Notebook: changing a nanobody that sits on a carrier domain

Target, a Carrier domain-containing protein from Actinomycetes (possibly one domain of a longer protein): MQDRDELSRRIGTAFAAHRPAGCTDLAEDTNFFEAGYTSLRLTAVLATLADEDVALALLDVFRFPTRRSLSAEVARRLGLPAHPSSGERKALPWETRSGD

Binder, a nanobody, as it stands at the start: QVQLVESGGGLVQAGDSLRLSCAASGRTSSNSLDGWFRQALGKEREFVAVIDGDSGSTYYTDSVKGRFTISRDNAKNTVYLQMNSLKPEDTAVYYCARFPIPGYYSSSGGDDADYWGQGTQVTVSS

Co-folded model of the target and the binder:
Amino acid sequence: MQDRDELSRRIGTAFAAHRPAGCTDLAEDTNFFEAGYTSLRLTAVLATLADEDVALALLDVFRFPTRRSLSAEVARRLGLPAHPSSGERKALPWETRSGD
Amino acid sequence: QVQLVESGGGLVQAGDSLRLSCAASGRTSSNSLDGWFRQALGKEREFVAVIDGDSGSTYYTDSVKGRFTISRDNAKNTVYLQMNSLKPEDTAVYYCARFPIPGYYSSSGGDDADYWGQGTQVTVSS
């Protein structure tokens, strides 16, 4: 949960950095396309996330079009548990090094 | 400007096939992603299929793989969705969309638009 919360915050920050005009807040269950994100803005979001070593394709945003669903899929790809496991934390992609 | 018009929806029985068409009017480059999305009553719009206009590569949501095929006829400026082995769960309004891929000159205009059709209803009864 704690690592998933940090991932979710980083994803939310990347979307906020490229928020379209008229979108004052992107809630976790709001569909990105209904909120006004275009392919151009989504490409910029993905580039921001790639700079933080979170690799996503535009296809992933089509498949997981909300902050909640996209964050859950990224967490699944990274092997993050639904709740924290004491002492068995996998490294997040923006961390320089941690145990495998 | 691009306008997208869907057609081919209807009421069918489970196991039937339908072919949706999305005719684009206006001039568009081959530098776009074209796709189909669907929205069932009371649910969020979900991705169904996309085709890359340059490479011809296709991607599908898991629930339609092996049953649906997206294709594009550049001469007719039309994108198709062949839907086979339809299930009641496929019932939705189907939207086509065109997503221009950022190009060499995209920064000069500032025009930040994707194009969506008005949708066509597909209803699959059991």

Residues in both chains are counted straight through from the first letter shown, so the nanobody numbers are not those of an antibody scheme. Everything here, the structures as well as the shifts in binding, is the output of a computational model and has not been observed in an experiment.

The site on the target is a mostly greasy patch with a polar edge. Phe33, Leu58, Leu59 and Phe62 supply nonpolar surface from helices, with Arg63 beside them. Tyr37 and Thr38 lie in a loop, and Ser39, Leu40, Arg41 and Thr43 follow in a helix.

In the starting model, the binder meets the target's Phe62 with Leu33 from CDR1, Val50 from CDR2, Phe99 from CDR3, and the framework residues Phe37 and Phe47. Phe47 also touches the target's Arg63, and Phe99 also reaches its Phe33 and Ser39. Tyr59 in CDR2 lies against the target's Leu59, and framework Trp116 against its Phe33. The rest of CDR3 works the polar edge. The backbone of Pro100 hydrogen-bonds to the target's Ser39, and Pro102 rests on its Leu40. Asp112 hydrogen-bonds to Thr38, forms a salt bridge with Arg41 and touches Thr38 and Leu40. Asp114 touches Thr38 and Ser39 and hydrogen-bonds to both the side chain and the backbone of Ser39. Away from these loops, the backbone of framework Arg45 hydrogen-bonds to the target's Asn31. This design is the first template, and each change below is made on the template of the moment.

Trial 1 makes three changes in CDR3: F99Q, P102V and D112S. Judged against the template, the set is predicted to confer diminished binding to the target. Before the changes, Phe99 touches the target's Phe33, Ser39 and Phe62, Pro102 rests on Leu40, and Asp112 holds Thr38 and Arg41. The model gives no trustworthy placement for the new side chains, so their contacts are unknown. One inference is that uncharged Ser112 cannot replace the salt bridge to the target's Arg41, but three changes arrive together and none can be blamed alone. The template stays as it was.

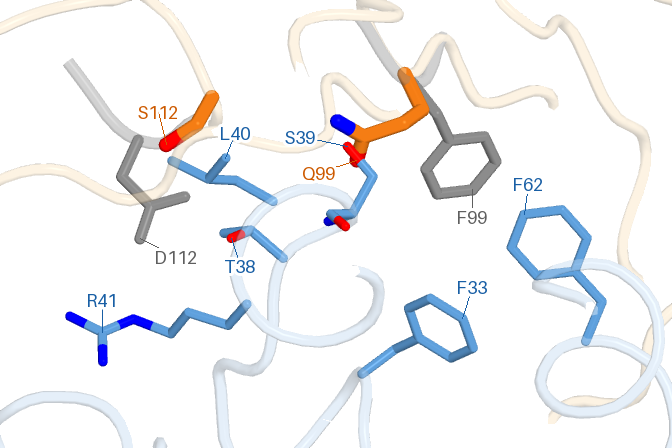
F99Q and D112S laid onto the template's pose, with the old side chains gray, the new ones orange and the target's Phe33, Thr38, Ser39, Leu40, Arg41 and Phe62 blue. In every panel, a dashed line is a polar contact in that particular model; only those that persist from model to model count as bonds in the text.

Trial 2 makes one change, F99I. Against the target, the F99I form is predicted to perform worse than the template. The residue is the same CDR3 phenylalanine, in contact with the target's Phe33, Ser39 and Phe62, and the model cannot settle where Ile99 goes. Isoleucine is nonpolar too, so lost greasiness is not the explanation. Its different size and shape may suit this spot poorly, though that is an inference. The template keeps Phe99.

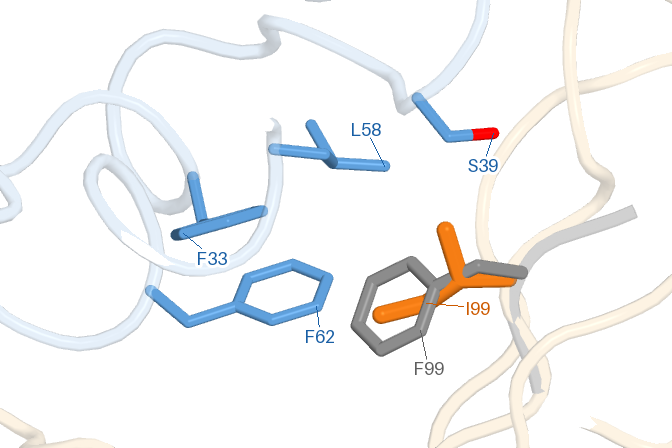
F99I laid onto the template's pose, with the target's Phe33, Ser39, Leu58 and Phe62.

Trial 3 combines F99V, D112Q and D114Y. If I had to sum up the trio in a word, it'd be worse, as far as the model can predict. In the template, Phe99 covers nonpolar surface while Asp112 and Asp114 hold the target's Thr38, Ser39 and Arg41. None of the replacements is placed with any confidence. Both acids are gone at once, so the likeliest reason is the loss of negative charge near the target's Arg41. The trial does not separate that from the effect of Val99. The template is unchanged.

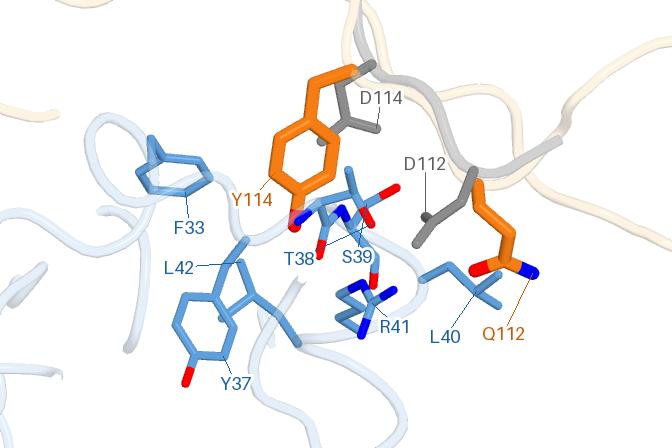
D114Y and D112Q laid onto the template's pose, with the target's Phe33, Tyr37, Thr38, Ser39, Leu40, Arg41 and Leu42.

Trial 4 combines F99W, P100H and D112Y. Following these changes, the modelled binder–target complex shows impaired binding. Phe99 and Asp112 have the contacts already described, and Pro100 contributes a hydrogen bond from its backbone to the target's Ser39. Where the three new side chains settle is unclear. All three are aromatic, and Trp99 and Tyr112 are larger than what they replace, so crowding is a reasonable inference. Tyr112 also lacks the charge that pairs with the target's Arg41. No single change can be singled out, and the template stands.

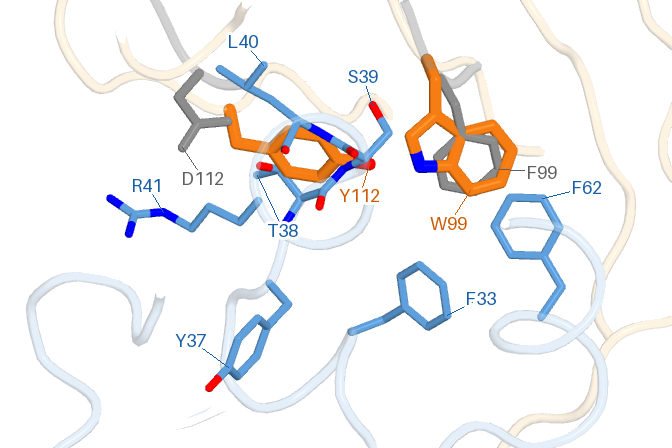
D112Y and F99W laid onto the template's pose, with the target's Phe33, Tyr37, Thr38, Ser39, Leu40, Arg41 and Phe62.

Trial 5 returns to position 99 alone, with F99L. Here's what F99L is predicted to do to this binder: it raises affinity. The contacts do not readily explain why. Leu99 still lies against the target's Phe62 but no longer touches Phe33 or Ser39, and Asp112 loses its hydrogen bond to Thr38 and its salt bridge with Arg41. The one listed gain is Pro100 touching the target's Leu40. Perhaps a smaller nonpolar side chain fits better beside Phe62, but Ile99 is also small and nonpolar and fares worse, so shape would have to matter as well. F99L is carried forward into the template.

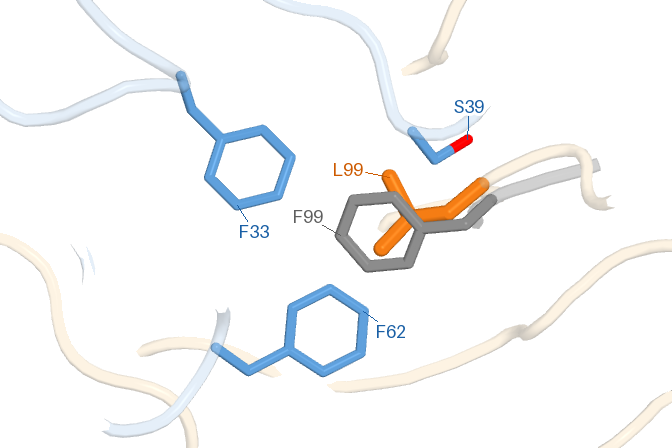
F99L, with the target's Phe33, Ser39 and Phe62.

Trial 6 moves to CDR1 with L33F. Summary line: L33F and predicted binding to the target. Direction: downward, and by a large margin. Leu33 lies against the target's Phe62 in the template, and the model offers no reliable position for Phe33. Phenylalanine is nonpolar like leucine, so its character suits the neighborhood. The added bulk may not fit in this particular template, but the contacts cannot confirm it. Leu33 stays.

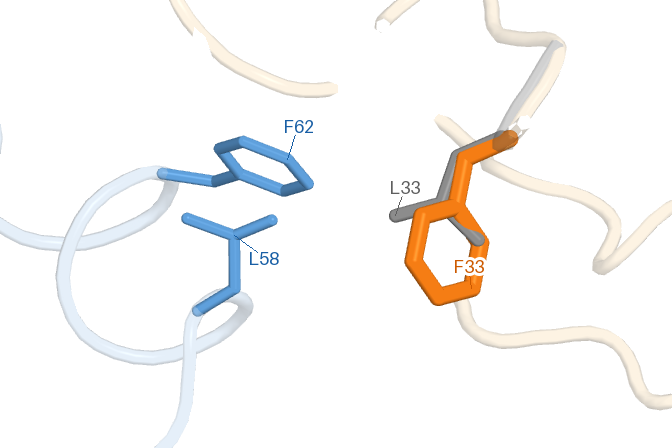
L33F laid onto the template's pose, with the target's Leu58 and Phe62.

Trial 7 combines I101V, D112N and D114S, all in CDR3. Judged against the template, the set is predicted to confer greatly diminished binding to the target. Ile101 only grazes the target's Leu40 and Leu58. Asp112 currently rests on Leu40, and Asp114 touches Thr38 and Ser39 and hydrogen-bonds to Ser39 at both backbone and side chain. The model is unsure of all three replacements. Two negative charges disappear together, which is the most plausible cause, though the blame cannot be divided. The template does not move.

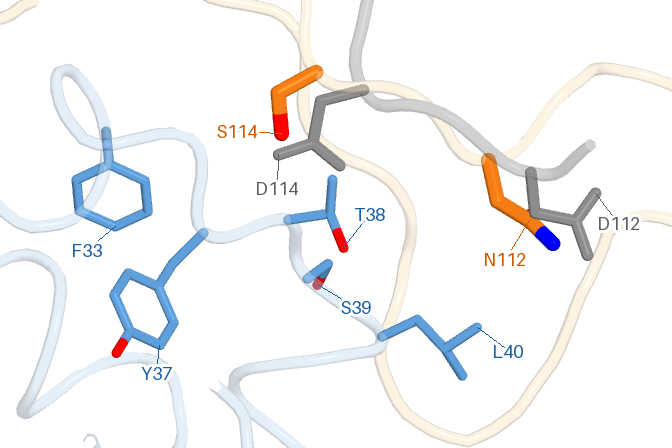
D114S and D112N, with the target's Phe33, Tyr37, Thr38, Ser39 and Leu40.

Trial 8 combines L33V, P102A and D114Q. Against the target, this form is predicted to perform far worse than the template. Leu33 touches the target's Phe62, Pro102 touches Leu40 and Thr43, and Asp114 has its contacts with Thr38 and Ser39. None of the new side chains has a dependable position. Val33 and Ala102 are smaller than the residues they replace, and Gln114 is larger and uncharged, so both lost packing and a lost acid could contribute. That remains an inference about the group. The template is kept.

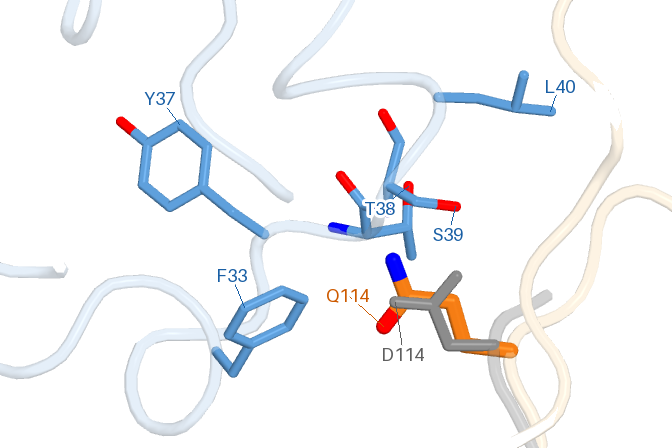
D114Q laid onto the template's pose, with the target's Phe33, Tyr37, Thr38, Ser39 and Leu40.

Trial 9 combines D54S in CDR2 with I101F and G110E in CDR3. If I had to sum up the three in a word, the prediction would be better. Ile101 only grazes the target's Leu40 and Leu58, whereas Phe101 lies firmly against Leu58. Residues 54 and 110 have no lasting contact with the target before or after, and Asp112 gives up its contact with Leu40. A larger, aromatic side chain covering more of the nonpolar Leu58 is a fair guess at the reason. The trial does not isolate it, however, and the two changes in charge may also matter. All three changes enter the template, next to Leu99.

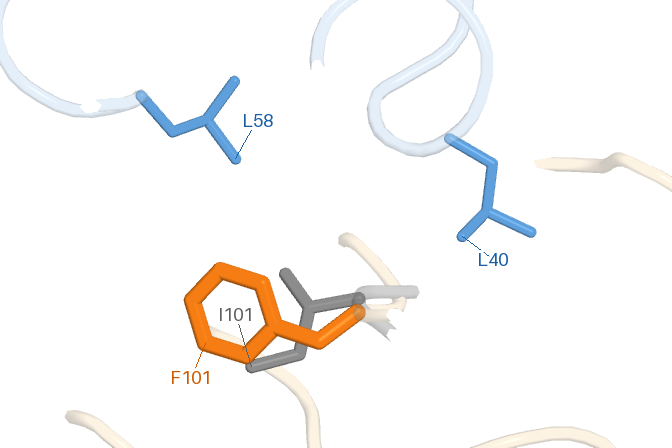
I101F, with the target's Leu40 and Leu58.

Trial 10 combines L33M, Y59D and F101W. Following these changes, the modelled complex shows severely impaired binding. The three template residues all meet nonpolar surface: Leu33 on the target's Phe62, Tyr59 on Leu59 and Phe101 on Leu58. The replacements cannot be placed with confidence. Asp59 would put a charge where an aromatic ring faces a leucine, which is an unfavorable exchange on general grounds. Met33 and Trp101 came along with it, so the share of each is unknown. The template remains.

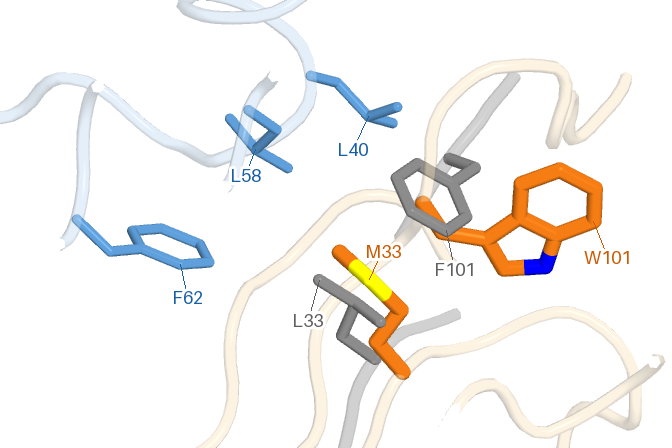
L33M and F101W laid onto the template's pose, with the target's Leu40, Leu58 and Phe62.

Trial 11 tests G103P by itself. Here's what G103P is predicted to do to this binder: it lowers affinity. Position 103 is in CDR3 but has no lasting contact with the target, either as glycine or as proline, so contacts do not account for the result. Proline is bulkier and more rigid than glycine and may disturb the shape of the loop that carries its neighbors, though this is only an inference. Gly103 stays.

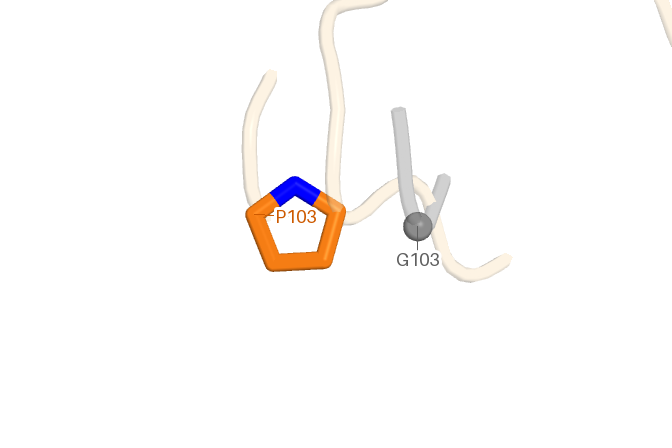
G103P, with the old binder laid onto the new pose and no target residue close enough to be drawn.

Trial 12 tests L99Y. Summary line: L99Y and predicted binding to the target. Direction: steeply downward. Leu99 rests on the target's Phe62, and the model finds no settled place for Tyr99. Tyrosine is larger and carries a polar hydroxyl, so size, polarity or both may be at odds with this spot. Leu99 is retained.

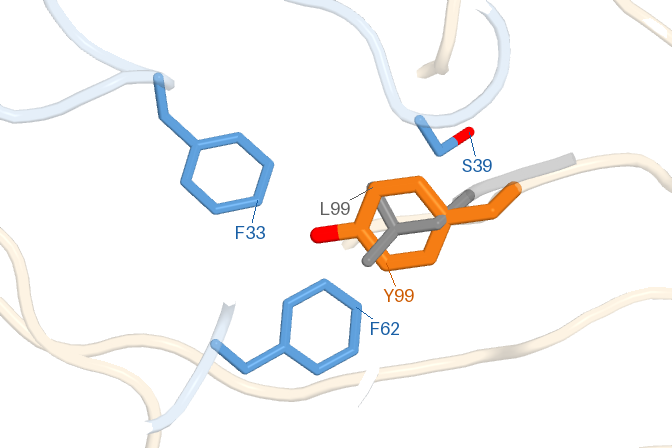
L99Y laid onto the template's pose, with the target's Phe33, Ser39 and Phe62.

Trial 13 tests L99N at the same place. Judged against the template, L99N is predicted to confer greatly diminished binding to the target. Asparagine is close to leucine in size but polar, and its position in the model is uncertain. The natural inference is that a polar side chain is a poor partner for the target's Phe62. Again the template keeps Leu99.

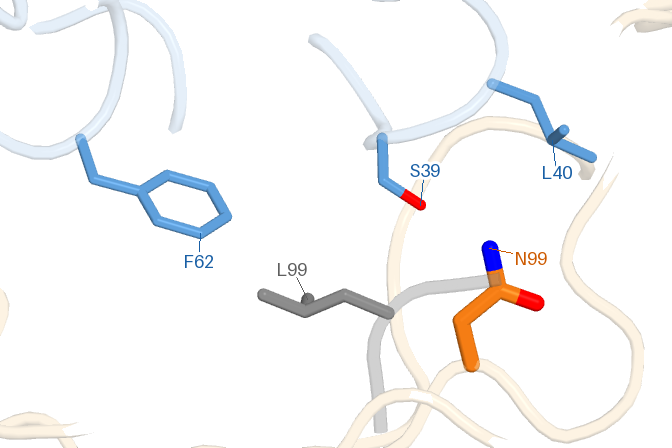
L99N laid onto the template's pose, with the target's Ser39, Leu40 and Phe62.

Trial 14 tests Y59M in CDR2. Against the target, the Y59M form is predicted to perform far worse than the template. Here the contact survives: Met59 lies against the target's Leu59, just as Tyr59 does. Touching that leucine is therefore not enough. Methionine has neither the aromatic ring nor the hydroxyl of tyrosine, and one of these may be what counts, but the contacts do not say which. Tyr59 stays.

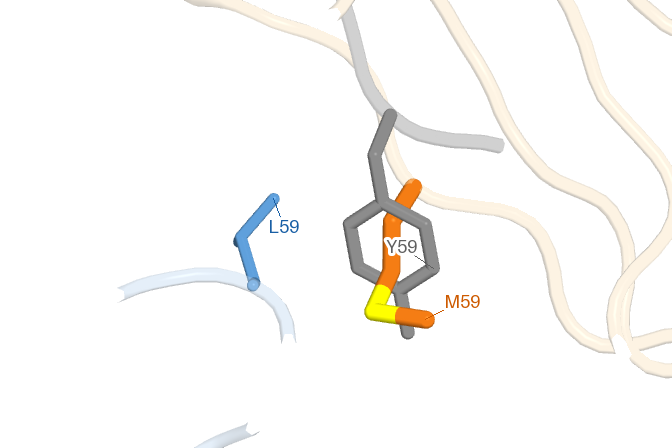
Y59M, with the target's Leu59.

Trial 15 combines V50Y, F101Y and D114I. If I had to sum up the three in a word, the prediction would be worse. Several contacts are actually gained. Tyr50 touches the target's Leu59, Phe62 and Arg63 where Val50 touches only Phe62, Leu99 reaches Leu58, and Tyr59 hydrogen-bonds to Arg63. Against this, Tyr101 leaves Leu58 and merely grazes Ser39, Tyr59 leaves Leu59, and Pro102 leaves Thr43. Ile114 rests on Phe33 and makes none of Asp114's hydrogen bonds to Ser39. Losing that polar hold may outweigh the new packing, but the trial cannot prove it. The template is unchanged.

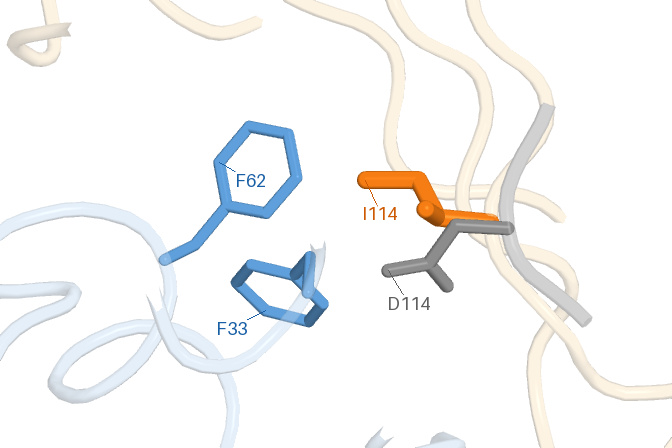
D114I, with the old binder laid onto the new pose and the target's Phe33 and Phe62.

Trial 16 combines Y59S, F101S and D112N. Following these changes, the modelled complex shows severely impaired binding, and the binder shifts on the target. Ser59 still touches the target's Leu59, but Ser101 has no lasting contact. Asn112 only grazes Leu40, where Asp112 hydrogen-bonds to Thr38 and pairs with Arg41. Leu33 and Val50 come away from Phe62, and Pro102 from Thr43. Tyr105 gains packing and a hydrogen bond at Thr43, evidently too little to compensate. Two aromatic side chains and one charge are lost together, a plausible cause that cannot be split further. The template holds.

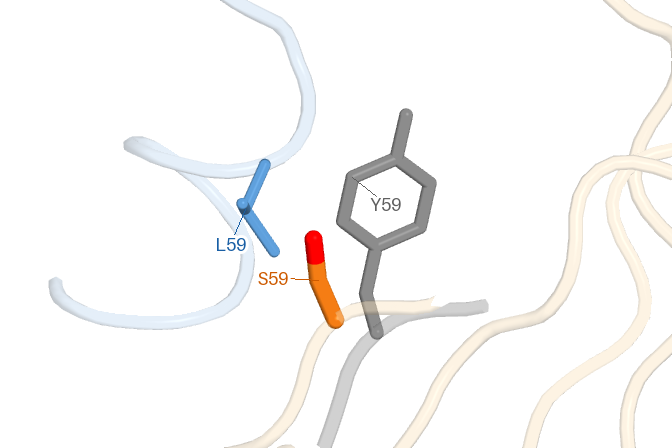
Y59S, with the target's Leu59.

Trial 17 tests D114H alone. Here's what D114H is predicted to do to this binder: it lowers affinity, and by a lot. Asp114 touches the target's Thr38 and Ser39 and hydrogen-bonds to Ser39 twice over, at side chain and backbone. His114 has no trustworthy position. Histidine is bulkier and lacks aspartate's negative charge, so it probably cannot take over that role. With nothing else altered, the predicted loss belongs to this change. Asp114 stays.

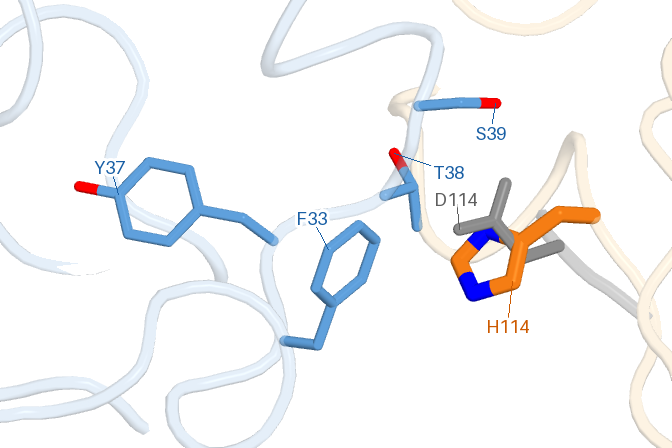
D114H laid onto the template's pose, with the target's Phe33, Tyr37, Thr38 and Ser39.

Trial 18 combines Y59A, D112E and D114R. Summary line: these three changes and predicted binding to the target. Direction: steeply downward. Ala59 touches the target's Arg63 instead of Leu59, and neither Glu112 nor Arg114 keeps a lasting contact. The bonds to Thr38, Ser39 and Arg41 are therefore gone. Arg114 reverses the charge of the aspartate it replaces, which may set it against the target's Arg41. Glu112 keeps its charge but is longer, and its own effect cannot be read from this group. The template is kept.

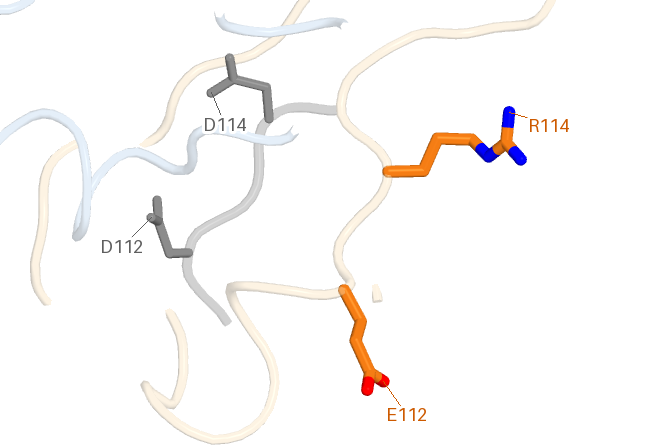
D114R and D112E, with the old binder laid onto the new pose and no target residue close enough to be drawn.

Trial 19 makes L33F again, now on a template that carries Leu99, Ser54, Phe101 and Glu110. Judged against that template, L33F is predicted to confer improved binding to the target. Leu33 touches only the target's Phe62, while Phe33 touches both Leu58 and Phe62. A larger aromatic side chain covering more nonpolar surface is a sensible inference. The same change is predicted to do great harm in trial 6, before Ser54, Phe101 and Glu110 are present, so its value seems to depend on its surroundings. Which of the three matters is not shown. L33F is carried forward.

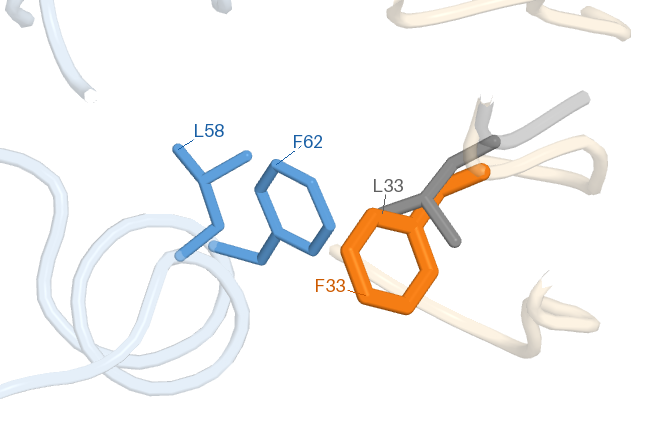
L33F, with the target's Leu58 and Phe62.

The best design overall is therefore the starting nanobody with L33F, D54S, F99L, I101F and G110E: QVQLVESGGGLVQAGDSLRLSCAASGRTSSNSFDGWFRQALGKEREFVAVIDGSSGSTYYTDSVKGRFTISRDNAKNTVYLQMNSLKPEDTAVYYCARLPFPGYYSSSGEDDADYWGQGTQVTVSS

It is predicted to bind far better than the starting design, and the model is moderately confident of its interface. Phe33, Phe37, Phe47, Val50 and Leu99 gather on the target's Phe62, with Phe33 also on Leu58 and Phe47 also on Leu59 and Arg63. Tyr59 keeps to Leu59. Pro100 and Pro102 touch Leu40, Pro102 also touches Thr43, and the backbone of Pro100 still bonds to Ser39. Asp112 holds Thr38 and Arg41, and Asp114 holds Thr38 and Ser39. Phe101 is no longer among the listed contacts, one more reason not to credit it alone for trial 9.

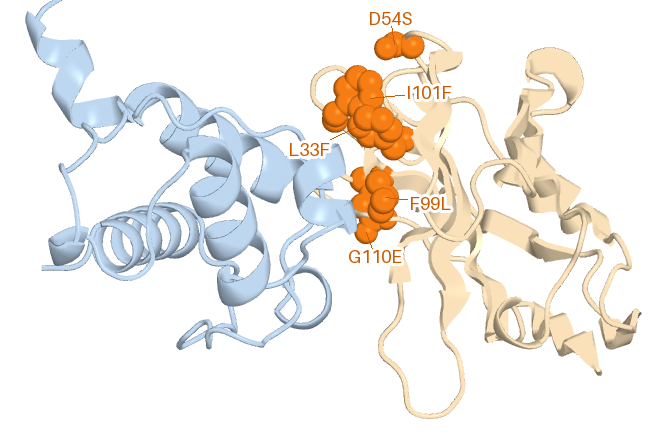
The whole final complex, with the target pale blue, the binder pale orange and the side chains that differ from the start shown as orange spheres.

What this target wants from a binder, on these predictions, is a nonpolar center with an acidic edge. Around the target's Phe62, the predictions favor leucine at position 99. Isoleucine, tyrosine and asparagine each fare worse there when tested alone, so both greasiness and shape seem to count. Position 33 favors phenylalanine, but only on the later template. Position 59 favors tyrosine, since methionine alone costs a great deal even while touching the target's Leu59. Phenylalanine at 101 belongs to a favorable group, without proof of its own share.

At the polar edge, the predictions favor keeping aspartate at 114, facing the target's Ser39. Histidine alone does large harm, and every group that replaces this aspartate is also worse. Aspartate at 112, near Thr38 and Arg41, looks worth keeping for a similar reason, though it is never changed by itself. Gly103 is best left alone despite touching nothing. The things to avoid are polar side chains against Phe62, loss of the acids at the edge, and the assumption that a change rejected on one template must fail on the next.